# A minibinder against a Thermotogota molybdopterin oxidoreductase

The target was a molybdopterin oxidoreductase from Thermotogota, possibly just one domain of it.

Target sequence: MNRIVCVQCPVGCKIKFELVDGKLTKIEGNKCPRGLDYLKDELADPKRIIPTSVRVIDGEYELVSVKTSKPISKKYIPQLMEILKKIKINAPVKVGDVVLKNFMNTNVDIIATRSVSKRDVPK

Starting binder, 81 residues: SQIRLLRQLIEHMQDNARIFIRENGRGGTSLFEEAIQKVRRVLEEAEQNGEDDKITDEQLDQFEFQFAMLFAEVPDEEEES

Modelled complex:
Amino acid sequence: MNRIVCVQCPVGCKIKFELVDGKLTKIEGNKCPRGLDYLKDELADPKRIIPTSVRVIDGEYELVSVKTSKPISKKYIPQLMEILKKIKINAPVKVGDVVLKNFMNTNVDIIATRSVSKRDVPK
Amino acid sequence: SQIRLLRQLIEHMQDNARIFIRENGRGGTSLFEEAIQKVRRVLEEAEQNGEDDKITDEQLDQFEFQFAMLFAEVPDEEEES
Repeated sequence: MNRIVCVQCPVGCKIKFELVDGKLTKIEGNKCPRGLDYLKDELADPKRIIPTSVRVIDGEYELVSVKTSKPISKKYIPQLMEILKKIKINAPVKVGDVVLKNFMNTNVDIIATRSVSKRDVPK
Repeated sequence: SQIRLLRQLIEHMQDNARIFIRENGRGGTSLFEEAIQKVRRVLEEAEQNGEDDKITDEQLDQFEFQFAMLFAEVPDEEEES
């Protein structure tokens, strides 16, 4: 059974659908037309949460885990990686810190999913 | 140390594969594990030979890039519940 949860409004409709020979059939569960549009967009342009890592300056660890704040089109992965490899952020890093705001004007931020403390310097 | 950084990268690759599967509801982990094992072999050879200076930042960036591209290559098929 194929299904998605529509995120276009707080209702969160669970939409069930069938694909027959690549054609969309038997759509159930949407409460409004926005649910149908959401389903069609997802099938035509798959979007995913993309986790990766960013370099950290003066951290206990030299990498920090990050992810996209919302799903992005998979076609953006090469551009995301090219931008992020140029970014080095200063420790300390806290979960939820925005590493890159509004990636390529998508209204998606890149946020830290782990904390990294600043490295102690021997005296 | 580039060996230490590569070790950290492998840990992040493992975590990121789990996060991707969890956040996106996609199965099929063998693709990620095979990619991780290839990088792990590079780490093991460097550790055995003490060759920290043969691991470059560009190589590490390439490992991260190639791994991220696997997220685009995971089939769009959803696992049914």

The site combined target strands carrying Pro51 to Ser53, Arg55 and Leu63 to Ser65, a helical face bearing Pro78 and Met81, and loops including Arg48, Glu62 and Arg114. The binder met it mainly with helices 1 and 3. All structures and binding effects described here were computed, not measured.

Each variant was made from the running best, initially the starting binder, and compared with it. Mutations are always in the binder. They came in groups, so explanations for individual ones are inferences.

## The two contact helices

The first variant combined D61N, A68L and M69F. Binder Asp61 had formed a salt bridge with target Arg55, while Ala68 and Met69 had rested on Met81 and Pro78. The set was predicted to impair binding. Leu68 added contact with target Thr52, but Phe69 found no stable partner and both binder salt bridges to Arg55 disappeared, probably outweighing that gain.

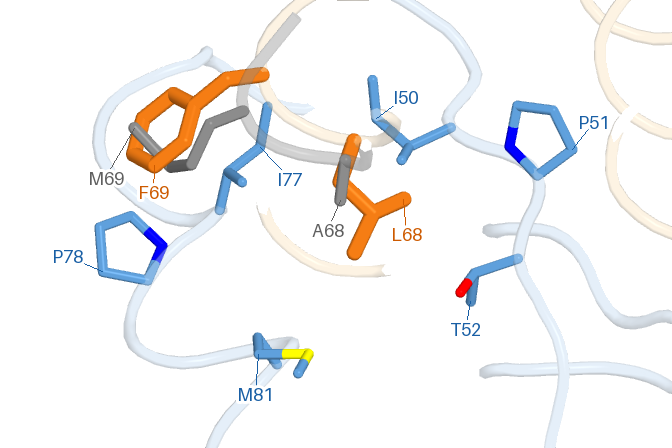
A68L and M69F near target Thr52, Pro78 and Met81, with old side chains gray, new ones orange and target residues blue. The close-ups each come from a single predicted structure, whose polar contacts are dashed; only those that persist from model to model count as bonds in the text.

Q8E, H12Q and D15E altered helix 1. Gln8 had touched target Tyr61 and the Glu62 backbone, His12 had hydrogen-bonded to Ser53 and Ser65, and Asp15 had paired with Arg114. This variant came out ahead in the prediction and became the running best, carrying all three forward. Glu8 bonded to the target backbone at both Glu62 and Leu63, Gln12 to Ser53 and the Ser65 backbone, and Glu15 kept the salt bridge. Binder Asn16 also gained bonds to Thr52 and Ser65. A richer hydrogen-bond network along the strands was a plausible cause.

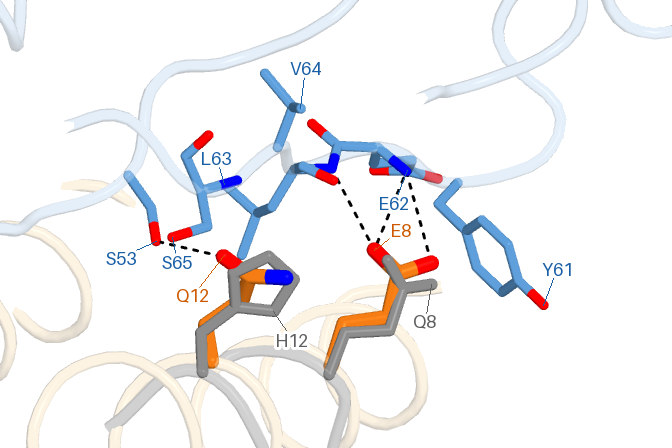
H12Q and Q8E beside target Ser53 and Tyr61 through Ser65.

Q12H came next, with R26V, F71Y and D76P. Gln12 had bonded to target Ser53 and Ser65, Arg26 had sat against the like-charged Arg48, Phe71 had covered Ile50 and Pro51, and Asp76 had paired with Arg48 and Lys74. Predicted binding was essentially unchanged, and the mutations were not kept. His12 bonded to both serines and Tyr71 to the target's Pro51 backbone, but Pro76 could form no salt bridges. Gains and losses may have cancelled.

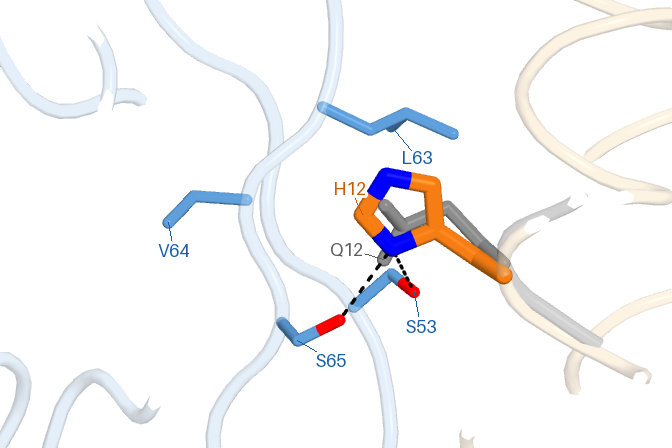
Q12H among target Ser53, Leu63, Val64 and Ser65.

In G25H, R26V, D57M and E64Q, Gly25 had lacked a partner, Arg26 had adjoined target Arg48, and Asp57 and Glu64 had only grazed the site around Arg55. The prediction came out about level, leaving the running best in place. Met57 leaned on target Arg55, Gln64 bonded to the Ser53 backbone, and Val26 removed a like-charge pairing. The contacts did not explain why this brought no gain.

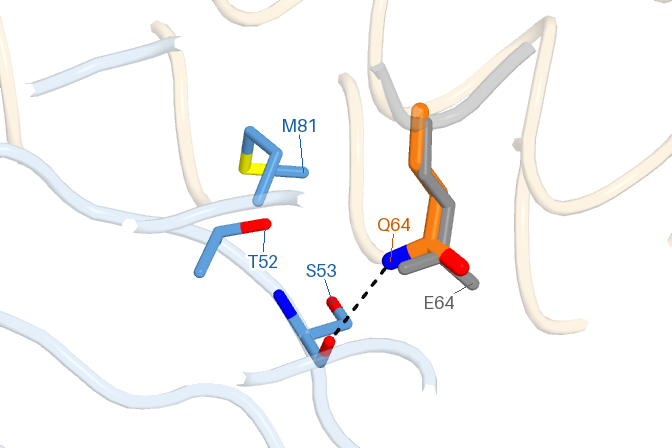
E64Q near target Thr52, Ser53 and Met81, with the old binder overlaid on the new pose.

## Leu63, the serines and Pro51 on the target

L5D, L60P, F71R and A72K were tested together. Leu5 had lain against target Glu62 and Leu63, Leu60 had brushed Arg55, Phe71 had covered Ile50 and Pro51, and Ala72 had made a backbone hydrogen bond to Lys74. The variant fell far behind in the prediction. The binder shifted, Asp5 faced the negative target Glu62, and the other new residues made no lasting contact. Charges replacing hydrophobic contacts, plus a proline within helix 3, offered several likely causes.

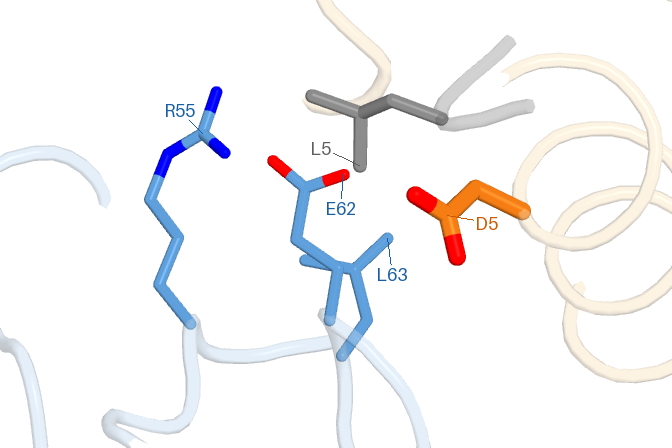
L5D near target Arg55, Glu62 and Leu63.

Q12F, D57N and A68I replaced the glutamine bonded to target Ser53 and Ser65, an aspartate just reaching Arg55, and the alanine on Met81. Together they were predicted to impair binding severely. Phe12 lay against target Leu63 through Ser65 and Arg114, but its ring could not supply the glutamine's hydrogen bonds, a likely cost. Ile68 reached target Thr52, as leucine had, again without a net benefit.

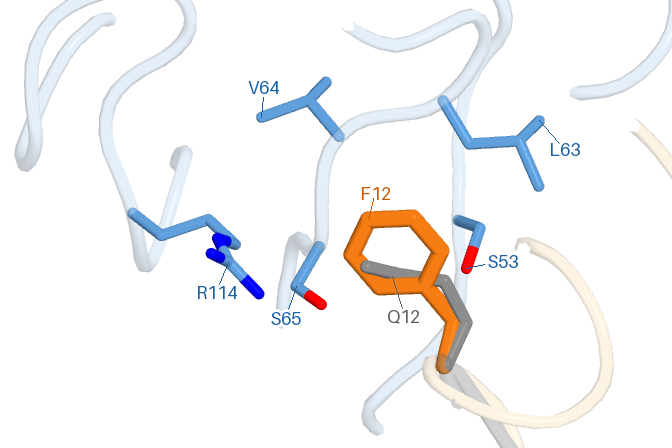
Q12F near target Ser53, Leu63, Ser65 and Arg114, with the old binder overlaid.

Another variant carried F20Q, E64G, M69H and E77W. Phe20 had rested on target Arg48 and Pro51, Glu64 had skimmed the site, Met69 had touched Pro78, and Glu77 had been free. It came out far behind in the prediction. Trp77 reached a separate target patch around Phe17, Leu19 and Leu43, but Gln20 scarcely met Pro51 and binder Phe65 left Pro78. The outlying contact apparently could not offset weaker central packing, and glycine may have destabilized helix 3.

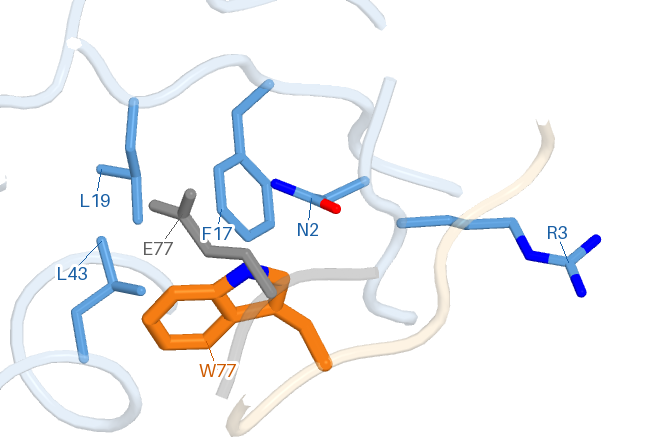
E77W near target Asn2, Phe17, Leu19 and Leu43, with the old binder overlaid.

E15D, N16Y and F65V changed the partner of target Arg114, the asparagine bonded to Thr52, Ser53 and Ser65, and the ring on Pro78 and Met81. A large loss of binding was predicted. Asp15 lost its partner, though aspartate had reached Arg114 in the starting binder, and Val65 touched only Met81. Tyr16 made hydrogen bonds of its own, but its bulk may have displaced binder Gln12, which lost hold of target Ser53 and Leu63.

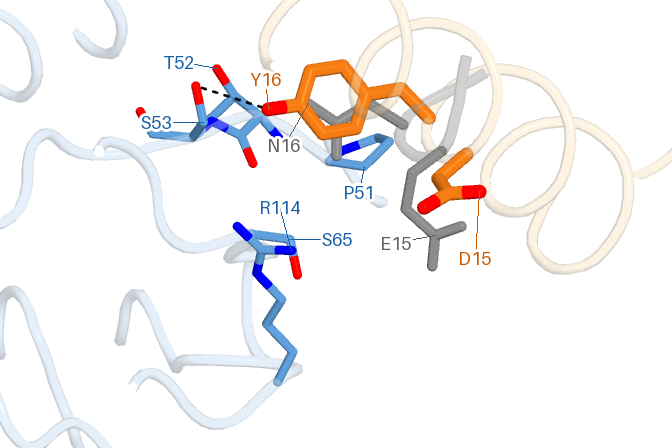
N16Y and E15D near target Pro51, Thr52, Ser53, Ser65 and Arg114.

## The target's charged rim and central strands

L5W, R26D and A72E altered residues that had touched target Glu62 and Leu63, Arg48, and Lys74, respectively. The combination was predicted to impair binding. Trp5 extended to target Arg55, Asp26 formed a salt bridge with Arg48, and Glu72 kept its backbone bond. These looked favorable, and only binder Phe71's lost contact with Ile50 hinted at a reason for the decline.

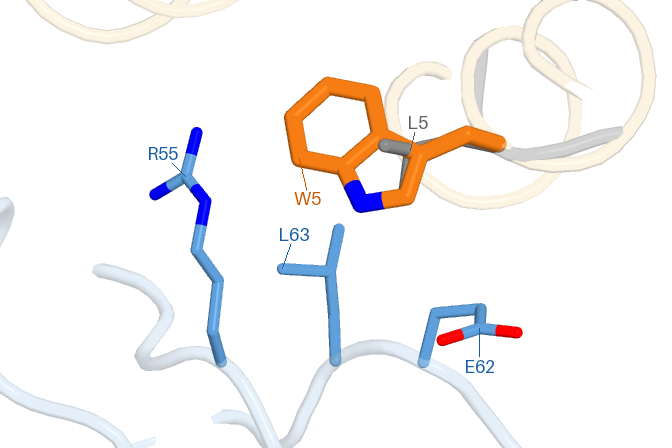
L5W against target Arg55, Glu62 and Leu63.

E64Q and F71Y returned, accompanied by E79H and E80N. Glu64 had only skimmed the target around Ser53, Phe71 had covered Ile50 and Pro51, and the tail glutamates had lacked partners. This set was predicted to improve binding, and all four mutations entered the new running best. Gln64 bonded to the target's Ser53 backbone, while Tyr71 kept the ring packing and added a bond to the Pro51 backbone. Binder Asp57 also regained its salt bridge with Arg55. Both new backbone bonds had appeared separately in level variants, so they may have helped jointly. His79 and Asn80 stayed off the target, though an effect of removing tail charge could not be excluded.

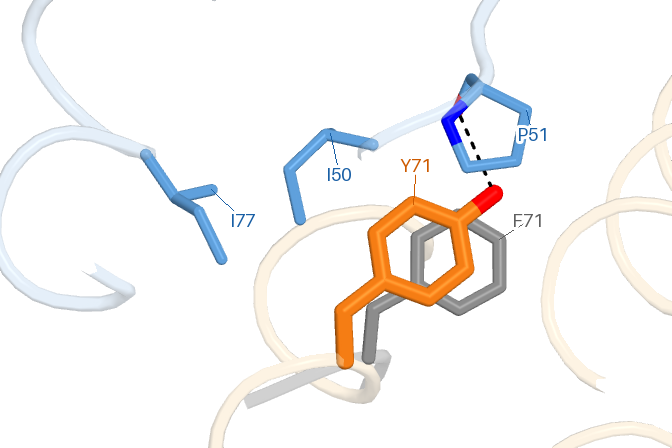
F71Y beside target Ile50, Pro51 and Ile77.

L5E, I19V, L60Y and A72G followed. Leu5 had contacted target Glu62 and Leu63, Ile19 had touched Pro51, Leu60 had brushed Arg55, and Ala72 had met Lys74. The variant came out behind in the prediction. Tyr60 gained packing on target Arg55 and Leu63, and Val19 still reached Pro51. However, Glu5 left Leu63 and sat near Glu62, repeating the probable repulsion seen with aspartate.

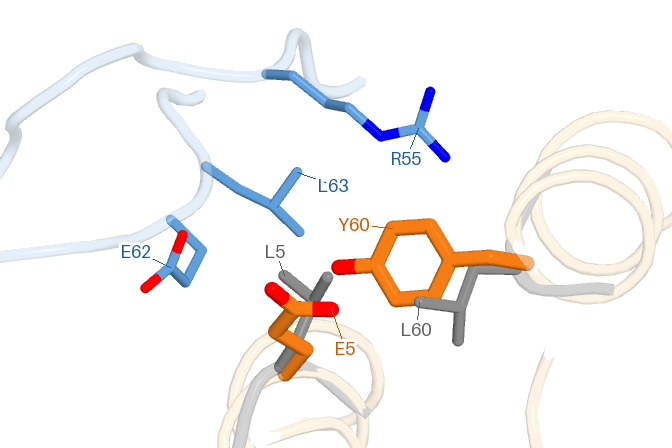
L5E and L60Y near target Arg55, Glu62 and Leu63, with the old binder overlaid.

With L9A, Q12M, E23D and Q64H, the residues replaced were a leucine on target Leu63, two glutamines bonded to the strands, and the partner of Lys67. Predicted binding was greatly impaired. Asp23 retained the salt bridge and His64 bonded to target Ser53, but Ala9 hardly reached Leu63. Met12, like phenylalanine earlier, packed without hydrogen bonds, reinforcing the inference that this position needed a polar side chain.

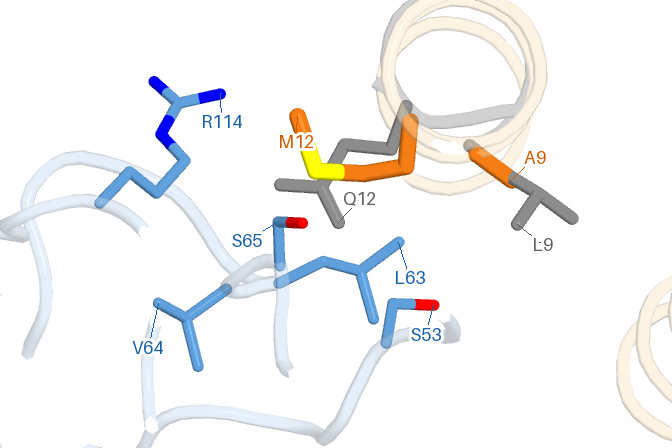
Q12M and L9A near target Ser53, Leu63, Val64 and Ser65.

F20A, D61E and P75E changed the ring on target Arg48 and Pro51, an aspartate paired with Arg55, and a proline without steady contacts. In the prediction, this variant came out behind. Glu75 gained a salt bridge to target Arg48, but Ala20 touched only Pro51 and Glu61 lost Arg55. Since asparagine had also lost that pairing, position 61 seemed to need both aspartate's charge and its length.

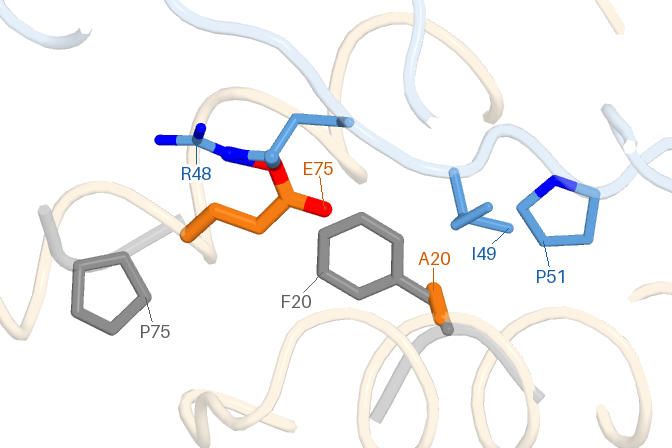
F20A and P75E near target Arg48, Ile49 and Pro51, with the old binder overlaid.

## The target's Glu62 edge and Pro78 face

E8D, F65R and M69K were combined. Glu8 had bonded to the backbone of target Glu62 and Leu63, while Phe65 and Met69 had covered the Pro78 and Met81 patch. The mutations were predicted to impair binding sharply. The shorter Asp8 lost the Leu63 bond. Arg65 paired with target Glu82 but approached Lys85, and Lys69 found no partner. Leaving Pro78 uncovered probably cost more than the salt bridge returned.

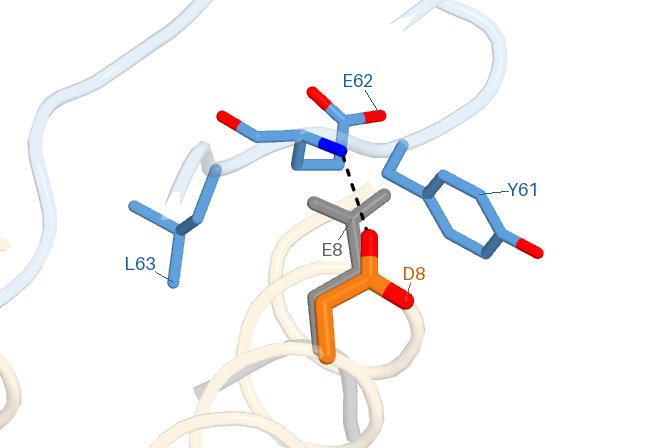
E8D beside target Tyr61, Glu62 and Leu63, with the old binder overlaid.

E8L, E15A, E23P and E77D replaced glutamates that had engaged the target's Glu62–Leu63 backbone, Arg114, Lys67 and nothing, respectively. The result trailed the running best in the prediction. The binder shifted: Leu8 packed without hydrogen bonds, Ala15 and Pro23 lost their partners, and Asp77 touched target Val5. Losing polar anchors along helix 1, which proline may also have distorted, was the likely cause.

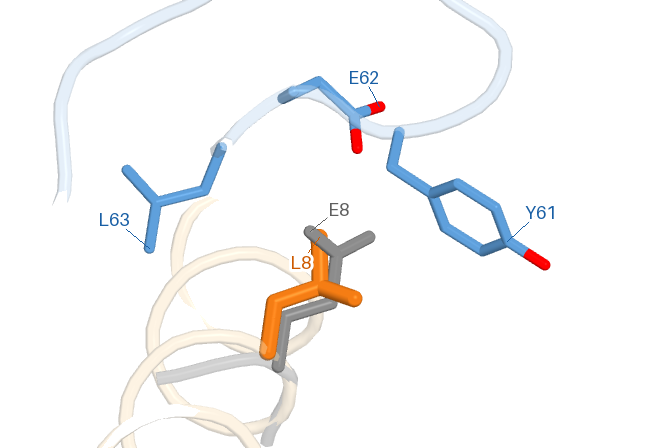
E8L beside target Tyr61, Glu62 and Leu63, with the old binder overlaid.

## Around the target's Arg48 and Pro51

Before N16H, F20H, E23Y and E77K, Asn16 had bonded to target Thr52, Ser53 and Ser65, Phe20 had lain on Arg48 and Pro51, Glu23 had paired with Lys67, and Glu77 had been free. The prediction showed no clear change, so the running best stood. In a shifted pose, His16 kept the Ser65 bond and packing on Pro51 and Thr52, while the other new residues made no steady contact. The contacts left this tolerance unexplained, but it cautioned against calling Phe20 or Glu23 essential.

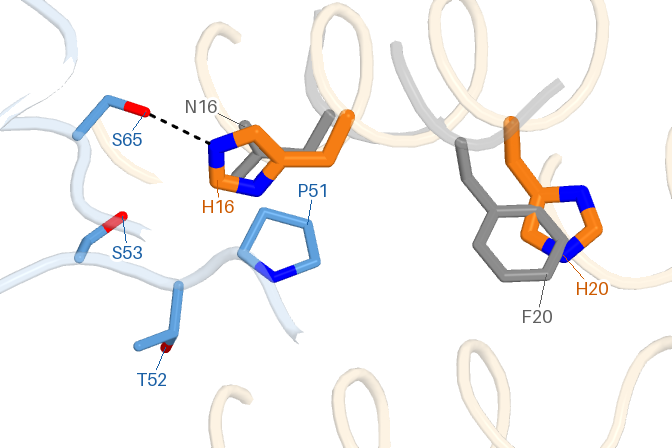
N16H and F20H near target Pro51, Thr52, Ser53 and Ser65, with the old binder overlaid.

I19F, F20Y, M69R and Y71R changed three residues that had packed around target Pro51, along with the methionine on Pro78. This variant landed far behind in the prediction. Phe19 and Tyr20 remained against the target, but Arg69 had no partner, and Arg71 kept a bond to the Pro51 backbone while losing the ring's packing. Both arginines probably suited these hydrophobic patches poorly, particularly on a site rich in positive charge.

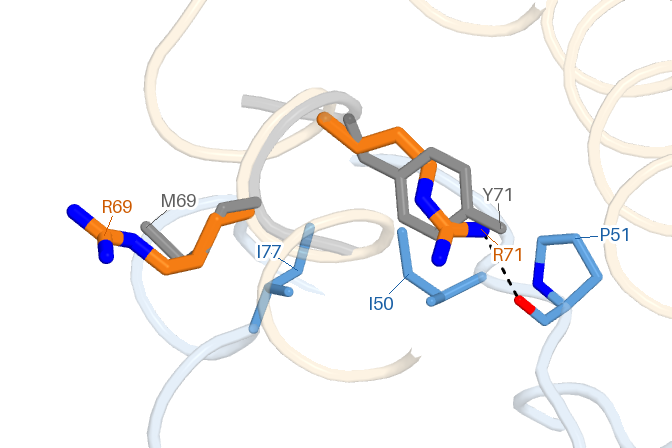
Y71R and M69R near target Ile50, Pro51 and Ile77, with the old binder overlaid.

S1T, L5F, N16D and D76Y were made together. Ser1 had grazed target Glu62, Leu5 had touched Glu62 and Leu63, Asn16 had bonded to Thr52 and both serines, and Asp76 had paired with Arg48. Binding was predicted to suffer greatly. Phe5 reached target Arg55, and Tyr76 moved to Phe17, Glu42 and Leu43. Asp16 lost the hydrogen bonds, perhaps because aspartate lacks a side-chain donor. That seemed more telling than the lost Arg48 bridge, whose removal had been tolerated in the D76P variant.

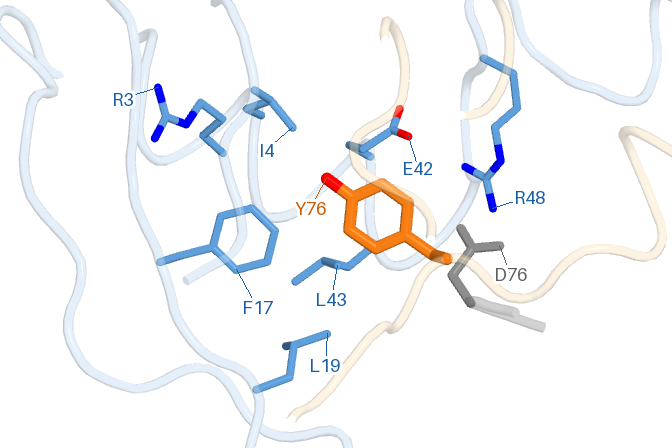
D76Y among target Phe17, Glu42, Leu43 and Arg48.

## What the target wants from a binder

The best design, with a confidently predicted interface, carried Q8E, H12Q, D15E, E64Q, F71Y, E79H and E80N.

Final sequence: SQIRLLRELIEQMQENARIFIRENGRGGTSLFEEAIQKVRRVLEEAEQNGEDDKITDEQLDQFQFQFAMLYAEVPDEEHNS

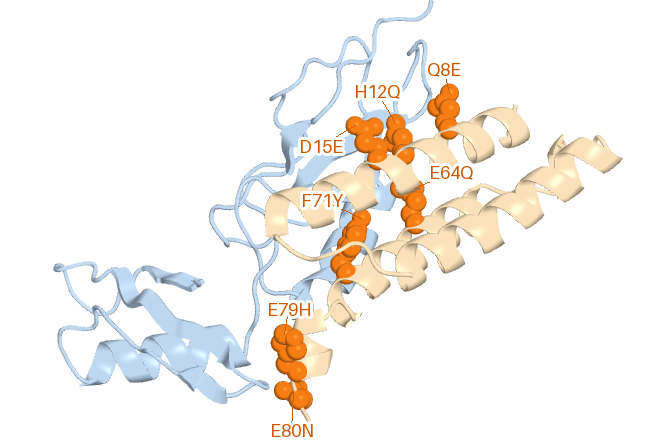
The final complex, with the target pale blue, the binder pale orange and side chains that differ from the start as orange spheres.

The predictions favored hydrogen bonding to the target's strands through binder Glu8, Gln12, Asn16, Gln64 and Tyr71, often to backbone atoms. Histidine appeared tolerable at 12 and 16. Around this network, they favored hydrophobic side chains: Leu5 and Leu9 on target Leu63, Ile19, Phe20 and the Tyr71 ring around Pro51, and Phe65, a small Ala68 and Met69 on the Pro78 and Met81 face. Acidic binder residues complemented the positive rim, notably Asp61 at target Arg55 and Glu15 at Arg114, while those at 23, 57 and 76 seemed more replaceable.

The predictions disfavored variants with acids at binder position 5, nonpolar residues at 8 or 12, aspartate or tyrosine at 16, or positive charges at 65, 69 or 71. Larger hydrophobic residues and new peripheral salt bridges did not make up for disturbing the central contacts.